# Side-chain replacements in an antibody Fv directed at ribosomal protein bS20

The target is the small ribosomal subunit protein bS20 from Bacteroidota, possibly a single domain of it: MHNKYYAKTTRNAIKALRNTTDKSAAEALLPKVSSMLDKLAKVKIIHANKAANLKSGIAAYVSKLA

The starting binder is an antibody Fv: VH: QVQLVQSGAEVKKPGASVKVSCKASGYTFTRHYINWVRQATGQGLEWMGWMDPEEDDTGYAQKFQGRVTMTRNTSISTAYMELSSLRSEDTAVYYCAREMQTVSPHSDNALDVWGQGTTVTVSS VL: QSVLTQPPSVSAAPGQKVTISCSGSSSNIGDNGVYWYQQLPGTAPKLLIYSNNKRPSGIPDRFSGSKSGTSATLGITGLQTGDEADYYCGTDEPSDGFEQVFGGGTKLTVL

The predicted pose of the binder on its target:
Amino acid sequence: MHNKYYAKTTRNAIKALRNTTDKSAAEALLPKVSSMLDKLAKVKIIHANKAANLKSGIAAYVSKLA
Amino acid sequence: QVQLVQSGAEVKKPGASVKVSCKASGYTFTRHYINWVRQATGQGLEWMGWMDPEEDDTGYAQKFQGRVTMTRNTSISTAYMELSSLRSEDTAVYYCAREMQTVSPHSDNALDVWGQGTTVTVSS
Amino acid sequence: QSVLTQPPSVSAAPGQKVTISCSGSSSNIGDNGVYWYQQLPGTAPKLLIYSNNKRPSGIPDRFSGSKSGTSATLGITGLQTGDEADYYCGTDEPSDGFEQVFGGGTKLTVL
Repeated sequence: MHNKYYAKTTRNAIKALRNTTDKSAAEALLPKVSSMLDKLAKVKIIHANKAANLKSGIAAYVSKLA
Repeated sequence: QVQLVQSGAEVKKPGASVKVSCKASGYTFTRHYINWVRQATGQGLEWMGWMDPEEDDTGYAQKFQGRVTMTRNTSISTAYMELSSLRSEDTAVYYCAREMQTVSPHSDNALDVWGQGTTVTVSS
Repeated sequence: QSVLTQPPSVSAAPGQKVTISCSGSSSNIGDNGVYWYQQLPGTAPKLLIYSNNKRPSGIPDRFSGSKSGTSATLGITGLQTGDEADYYCGTDEPSDGFEQVFGGGTKLTVL
């Protein structure tokens, strides 16, 4: 298992979402990034609490877009 | 006007170290990984590693593990690559490059902005 | 030796079309997006194609990309003398030693 590679890939997806300023586009990306975070927790690359915190943070970001 | 500007050419003796800087402008520095790629004269591209400026995390190609260190200073939007125990075969142009962003289960780590390159010559 | 295999050179006349092949494996090209770089003499590489077939802003549509199985192809139509360059394919290789891999490069000559 290439844990460092998959963790890097997920962090890159979070950065892509944070660079998305159109609310509709960000809403379309949110479930994809959330799924990537859930997978990292499922395979124990990150703790479930960290995945939940990151998911909450990106959801909050998207909800605040105009 | 996204731009990566690298430090100037270096001439080093075998066994020394070199540290190349890469200053970013025109985008939020912490939102893109920086990669380092080198190219010896008349040769192809050789990937050295990536650096996440937000988390201060790195991944190095196996060939350079133990000799390369990639760092950054976020307050001045600058990435650094240091290569130690230099040998003549390390003579190359060293590029920093910014990763493009994708949302995918499989990464697409295309490098959409490149620095101008820094020539490092290792000779006795 | 390069992980991805490209022909060392290709040539065609101005106005013609050329293709450049890039061959890899299931773990790299098969599973991951392919990107292409142009390196004009004495300059840094420039991204031409990402995600197999997408062009960054500013890249004309006479540059195209495709992927089939474990192989990728860069197409260039309407060749100009300014297209003389080295062209590199690249992709991800999820492993401890190689997370990005390149082809050996193809020199394009416009005759």

Numbering is sequential along each chain. Binder residues carry the prefix VH or VL, and unprefixed residues belong to the target. All structures and outcomes come from computation, and none from experiment.

The site is largely helical and rich in positive charge. Target Lys4, Lys8, Arg11, Lys15 and Arg18 face the VH loops, where acidic and aromatic side chains meet them. Target His2 and Tyr5 lie against CDR-L3, while Asn19 and Leu29 are within reach of CDR-H3. Each variant is made from and compared with the working design, the best so far, which is initially the starting Fv.

## VH H32S

The replacement VH H32S comes out behind in the prediction. VH His32, in CDR-H1, only grazes target Asn19, yet with serine the complex cannot be modelled reliably. So faint a contact does not explain the result.

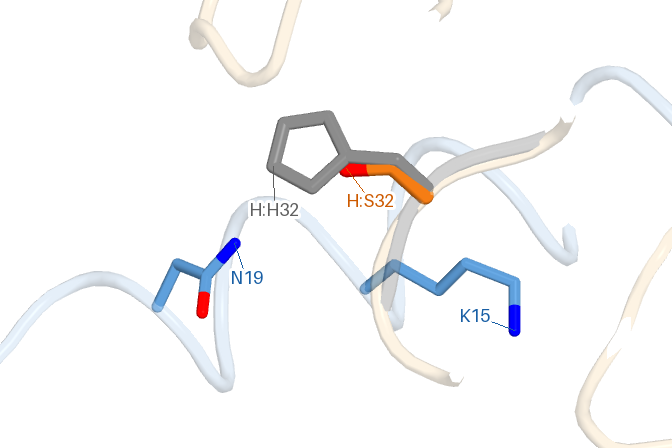
VH H32S laid onto the earlier pose, with the old side chain gray, the new one orange, and target Lys15 and Asn19 blue. Throughout, dashed lines are the polar contacts of just the one model drawn; a bond that most other predictions lack is treated as absent in the text.

## VH Y33R and VL D92N

Together, VH Y33R and VL D92N fall behind the working design. VH Tyr33, in CDR-H1, lies against target Lys8 and Lys15 and hydrogen-bonds to Arg11 and the Lys8 backbone, while VL Asp92, in CDR-L3, touches and hydrogen-bonds to Tyr5. The variant has no dependable pose. An arginine among basic target residues is plausibly repelled, but the two effects cannot be separated.

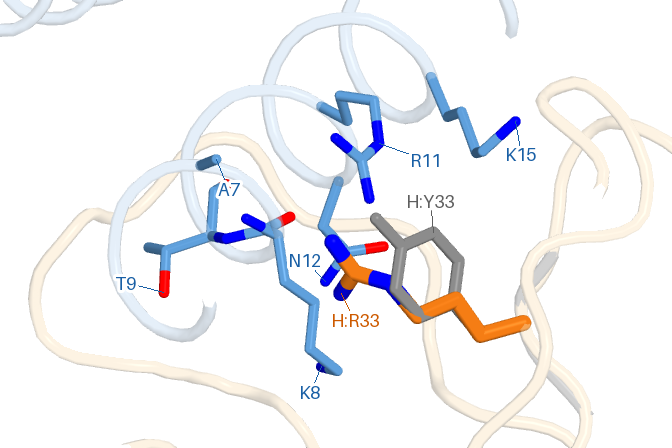
VH Y33R laid onto the earlier pose, near target Lys8, Arg11, Asn12 and Lys15.

## VH Q101L

With VH Q101L the prediction puts the variant ahead, and it becomes the working design. In CDR-H3, VH Gln101 rests against target Lys15 and hydrogen-bonds to Asn19. Leucine gives up that bond but fits against Lys15, Ala16 and Asn19. The broader nonpolar contact appears to outweigh both the missing bond and the loss of packing between VH Arg31 and Asn19.

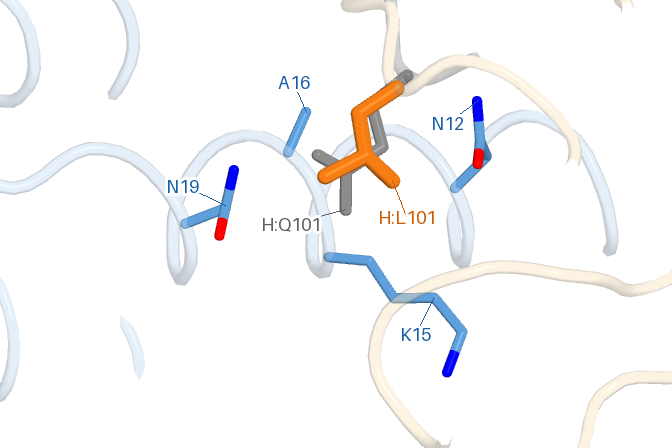
VH Q101L with target Asn12, Lys15, Ala16 and Asn19.

## VH E99W

VH E99W ranks behind. VH Glu99, in CDR-H3, forms a salt bridge with target Lys8, whereas the tryptophan variant cannot be placed with confidence. Lost charge pairing, added bulk or both may be responsible.

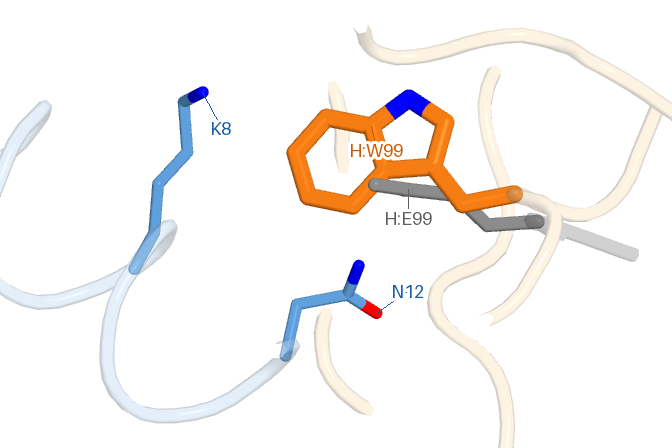
VH E99W with target Lys8 and Asn12.

## VH L101F

The prediction places VH L101F far behind. Leucine's fit against target Lys15, Ala16 and Asn19 gives way to an uncertain pose. Hydrophobicity alone seems insufficient here, perhaps because a rigid ring cannot settle where the smaller, branched chain does.

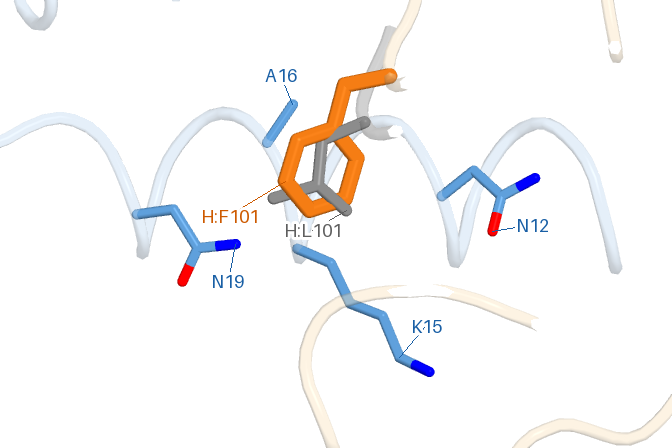
VH L101F with target Asn12, Lys15, Ala16 and Asn19.

## VH D52R

VH D52R comes out far behind. VH Asp52, in CDR-H2, forms salt bridges with target Arg11 and Lys15, and no trustworthy arrangement emerges with arginine. Reversing the charge probably turns attraction into repulsion.

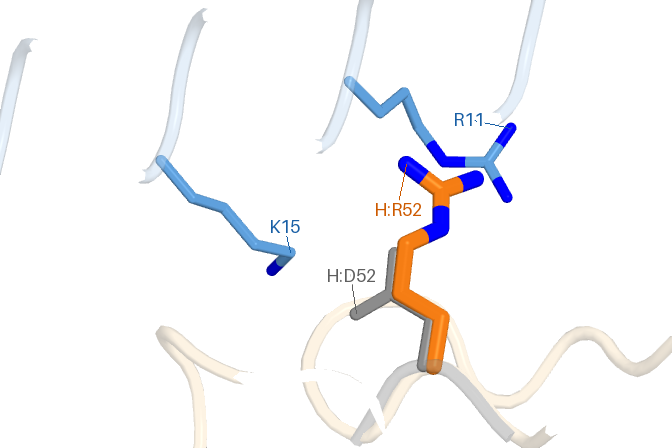
VH D52R laid onto the earlier pose, beside target Arg11 and Lys15.

## VH L101W

VH L101W lands far behind in the prediction. Where leucine nestles against target Lys15, Ala16 and Asn19, tryptophan leaves the complex without a reliable pose. Taken with the phenylalanine variant, this suggests too little room for an aromatic ring against this stretch of helix.

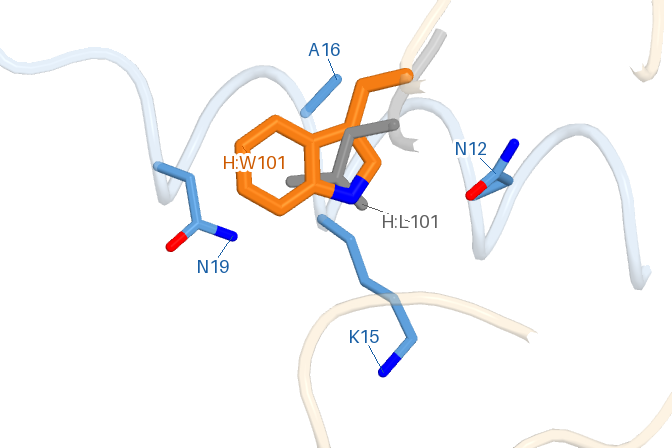
VH L101W with target Asn12, Lys15, Ala16 and Asn19.

## VH D52T and VL D92A

Combining VH D52T with VL D92A leaves the variant behind in the prediction. Threonine loses the salt bridges and merely brushes target Arg11, while alanine loses the hydrogen bond to Tyr5 and most contact with it. Hydrogen bonds from the VH Thr30 backbone to Lys15 and from VH Tyr33 to Arg11 also disappear, as does the packing of VH Trp50 against Lys4. The aspartates may help seat their neighbours, although neither replacement can be blamed alone.

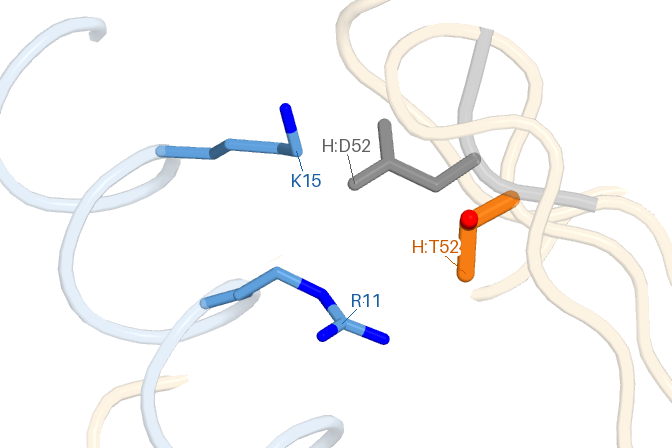
VH D52T with target Arg11 and Lys15.

## VL P94K

VL P94K falls behind the working design. VL Pro94, in CDR-L3, sits against target His2 and Tyr5, whereas lysine only skims His2. The lost packing is a likely cause, and another positive charge may suit this basic target poorly.

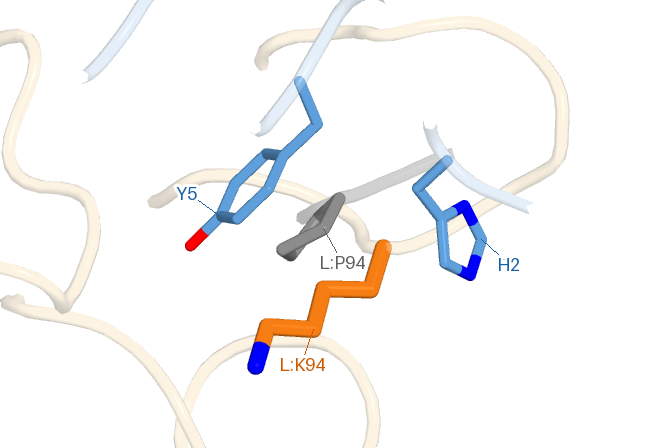
VL P94K with target His2 and Tyr5.

## VH T102N and VL G97P

The variant carrying VH T102N and VL G97P comes out behind. VH Thr102, in CDR-H3, has only marginal contact with target Asn12, Ala13 and Ala16. Asparagine hydrogen-bonds to Asn12 and lies against Lys15, but in a different pose of the binder. Neither glycine nor proline at VL 97, in CDR-L3, holds a lasting contact. The changed pose may offset the local gains, and either replacement could cause it.

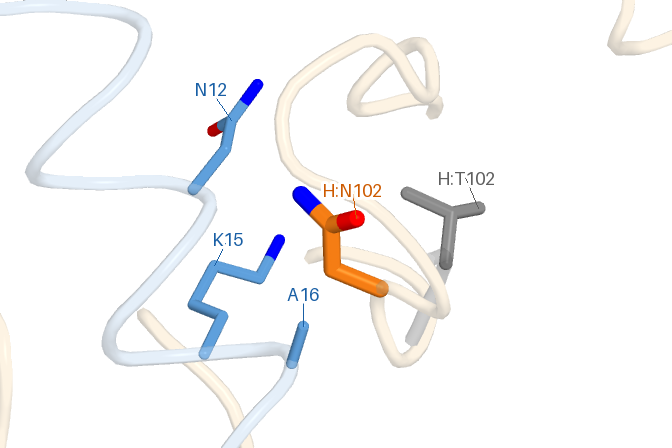
VH T102N with target Asn12, Lys15 and Ala16, the old binder laid onto the new pose.

## VH M100Y

The prediction ranks VH M100Y behind. VH Met100, in CDR-H3, just reaches target Asn12, and tyrosine makes no consistent contact. VL Asp92 also stops packing against Tyr5, so the larger ring may act indirectly by disturbing neighbouring loops.

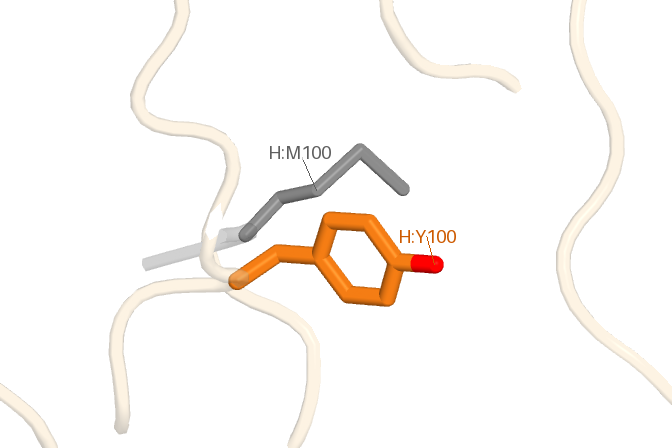
VH M100Y, with no target residue close enough to be drawn.

## VL P94L

VL P94L comes out about level and is not carried forward. Leucine keeps proline's packing against target Tyr5 and exchanges the packing against His2 for a backbone hydrogen bond, while VL Asp92 loses its packing against Tyr5. Gains and losses seem to cancel.

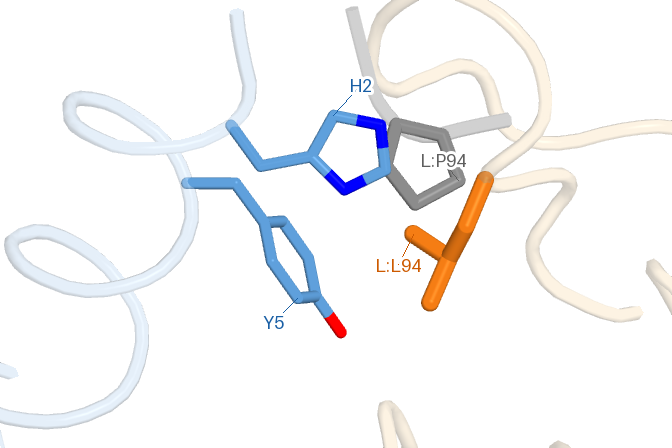
VL P94L with target His2 and Tyr5.

## VH N109S

VH N109S moves far ahead in the prediction and becomes the working design. Both asparagine and serine at this CDR-H3 position hydrogen-bond to target Lys8, and VH Tyr33 now also rests against Asn12. The shorter side chain may permit a closer fit, although the contacts explain little of so large a gain.

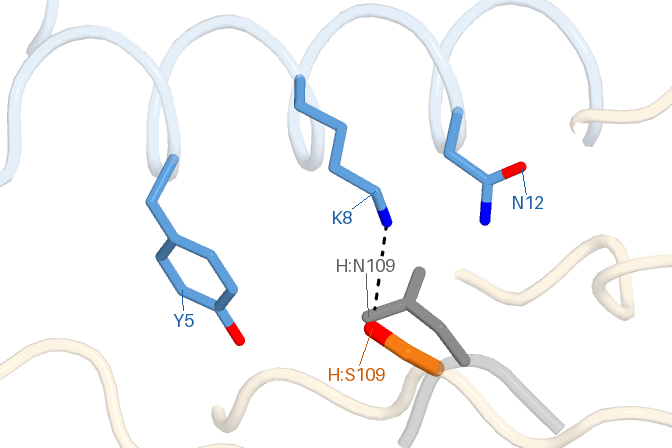
VH N109S with target Tyr5, Lys8 and Asn12.

## VH Y33F and VH S107G

Made together, VH Y33F and VH S107G come out ahead, and both enter the working design. Phenylalanine gives up tyrosine's hydrogen bonds but keeps its packing against target Lys8, Asn12 and Lys15 and extends it to Arg11. In CDR-H3, VH Ser107 by now only grazes Tyr5 and Thr9, and glycine grazes Tyr5 alone. Elsewhere, VH Glu55 comes to lie against Arg11, and VH Thr102 gains a hydrogen bond to Asn12. Better ring packing or a more flexible loop could be responsible, and neither is isolated.

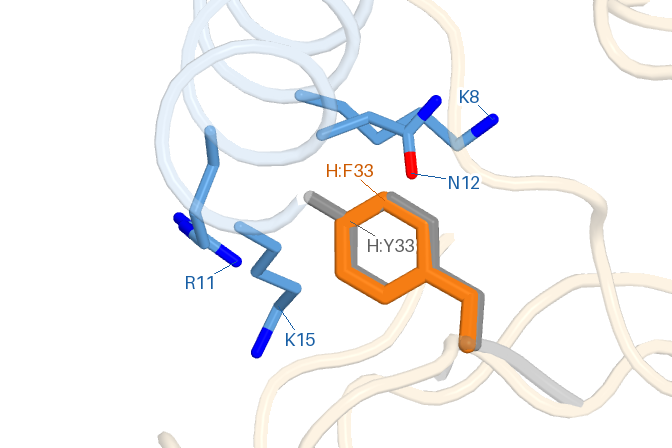
VH Y33F with target Lys8, Arg11, Asn12 and Lys15.

## VH E99D

VH E99D drops far behind in the prediction. Glutamate's salt bridge with target Lys8 is lost, and aspartate holds no stable contact. The pose shifts, and the hydrogen bonds from VH Thr102 to Asn12 and from VH Ser109 to Lys8 disappear. Aspartate keeps the charge but is one methylene shorter, so reach appears to matter.

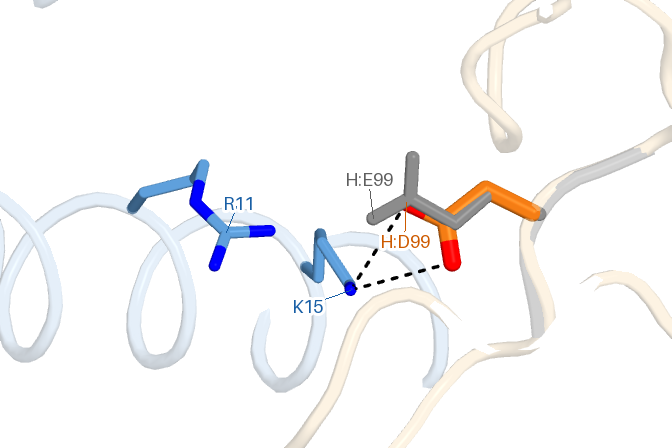
VH E99D with target Arg11 and Lys15, the old binder laid onto the new pose.

## The final design and what the target favors

The best design overall carries VH Y33F, Q101L, S107G and N109S. It comes out far ahead of the starting Fv, and its interface is predicted with confidence.

Its sequence is: VH: QVQLVQSGAEVKKPGASVKVSCKASGYTFTRHFINWVRQATGQGLEWMGWMDPEEDDTGYAQKFQGRVTMTRNTSISTAYMELSSLRSEDTAVYYCAREMLTVSPHGDSALDVWGQGTTVTVSS VL: QSVLTQPPSVSAAPGQKVTISCSGSSSNIGDNGVYWYQQLPGTAPKLLIYSNNKRPSGIPDRFSGSKSGTSATLGITGLQTGDEADYYCGTDEPSDGFEQVFGGGTKLTVL

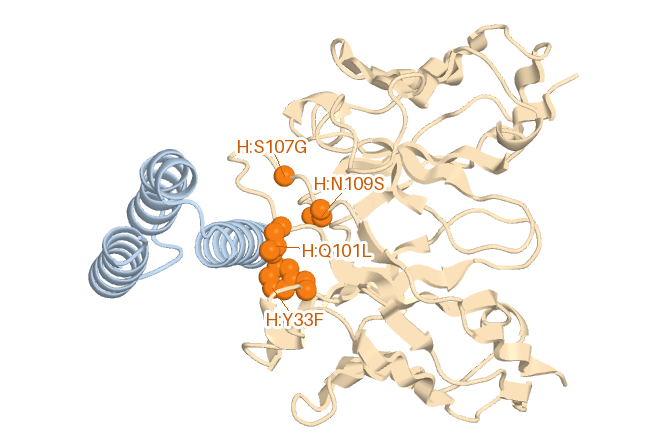
The whole final complex, with the target pale blue, the binder pale orange, and the side chains that differ from the start as orange spheres.

The predictions favor acidic side chains that reach the target's basic residues: glutamate at VH 99 for Lys8, and aspartate at VH 52 for Arg11 and Lys15. Around these, they favor leucine at VH 101 against Lys15, Ala16 and Asn19, a small hydrogen-bonding serine at VH 109, and an aromatic ring at VH 33, where phenylalanine does best in company with glycine at VH 107. Target Tyr5 is met by VL Asp92 and a nonpolar residue at VL 94, either proline or leucine. VH Trp50, VH Glu54, VH Asp57 and VH Val103 also line the modelled interface, but no variant tests them.

The predictions disfavor adding positive charge at the interface, placing aromatic rings at VH 99, 100 or 101, shortening VH Glu99, and replacing VH His32 with serine.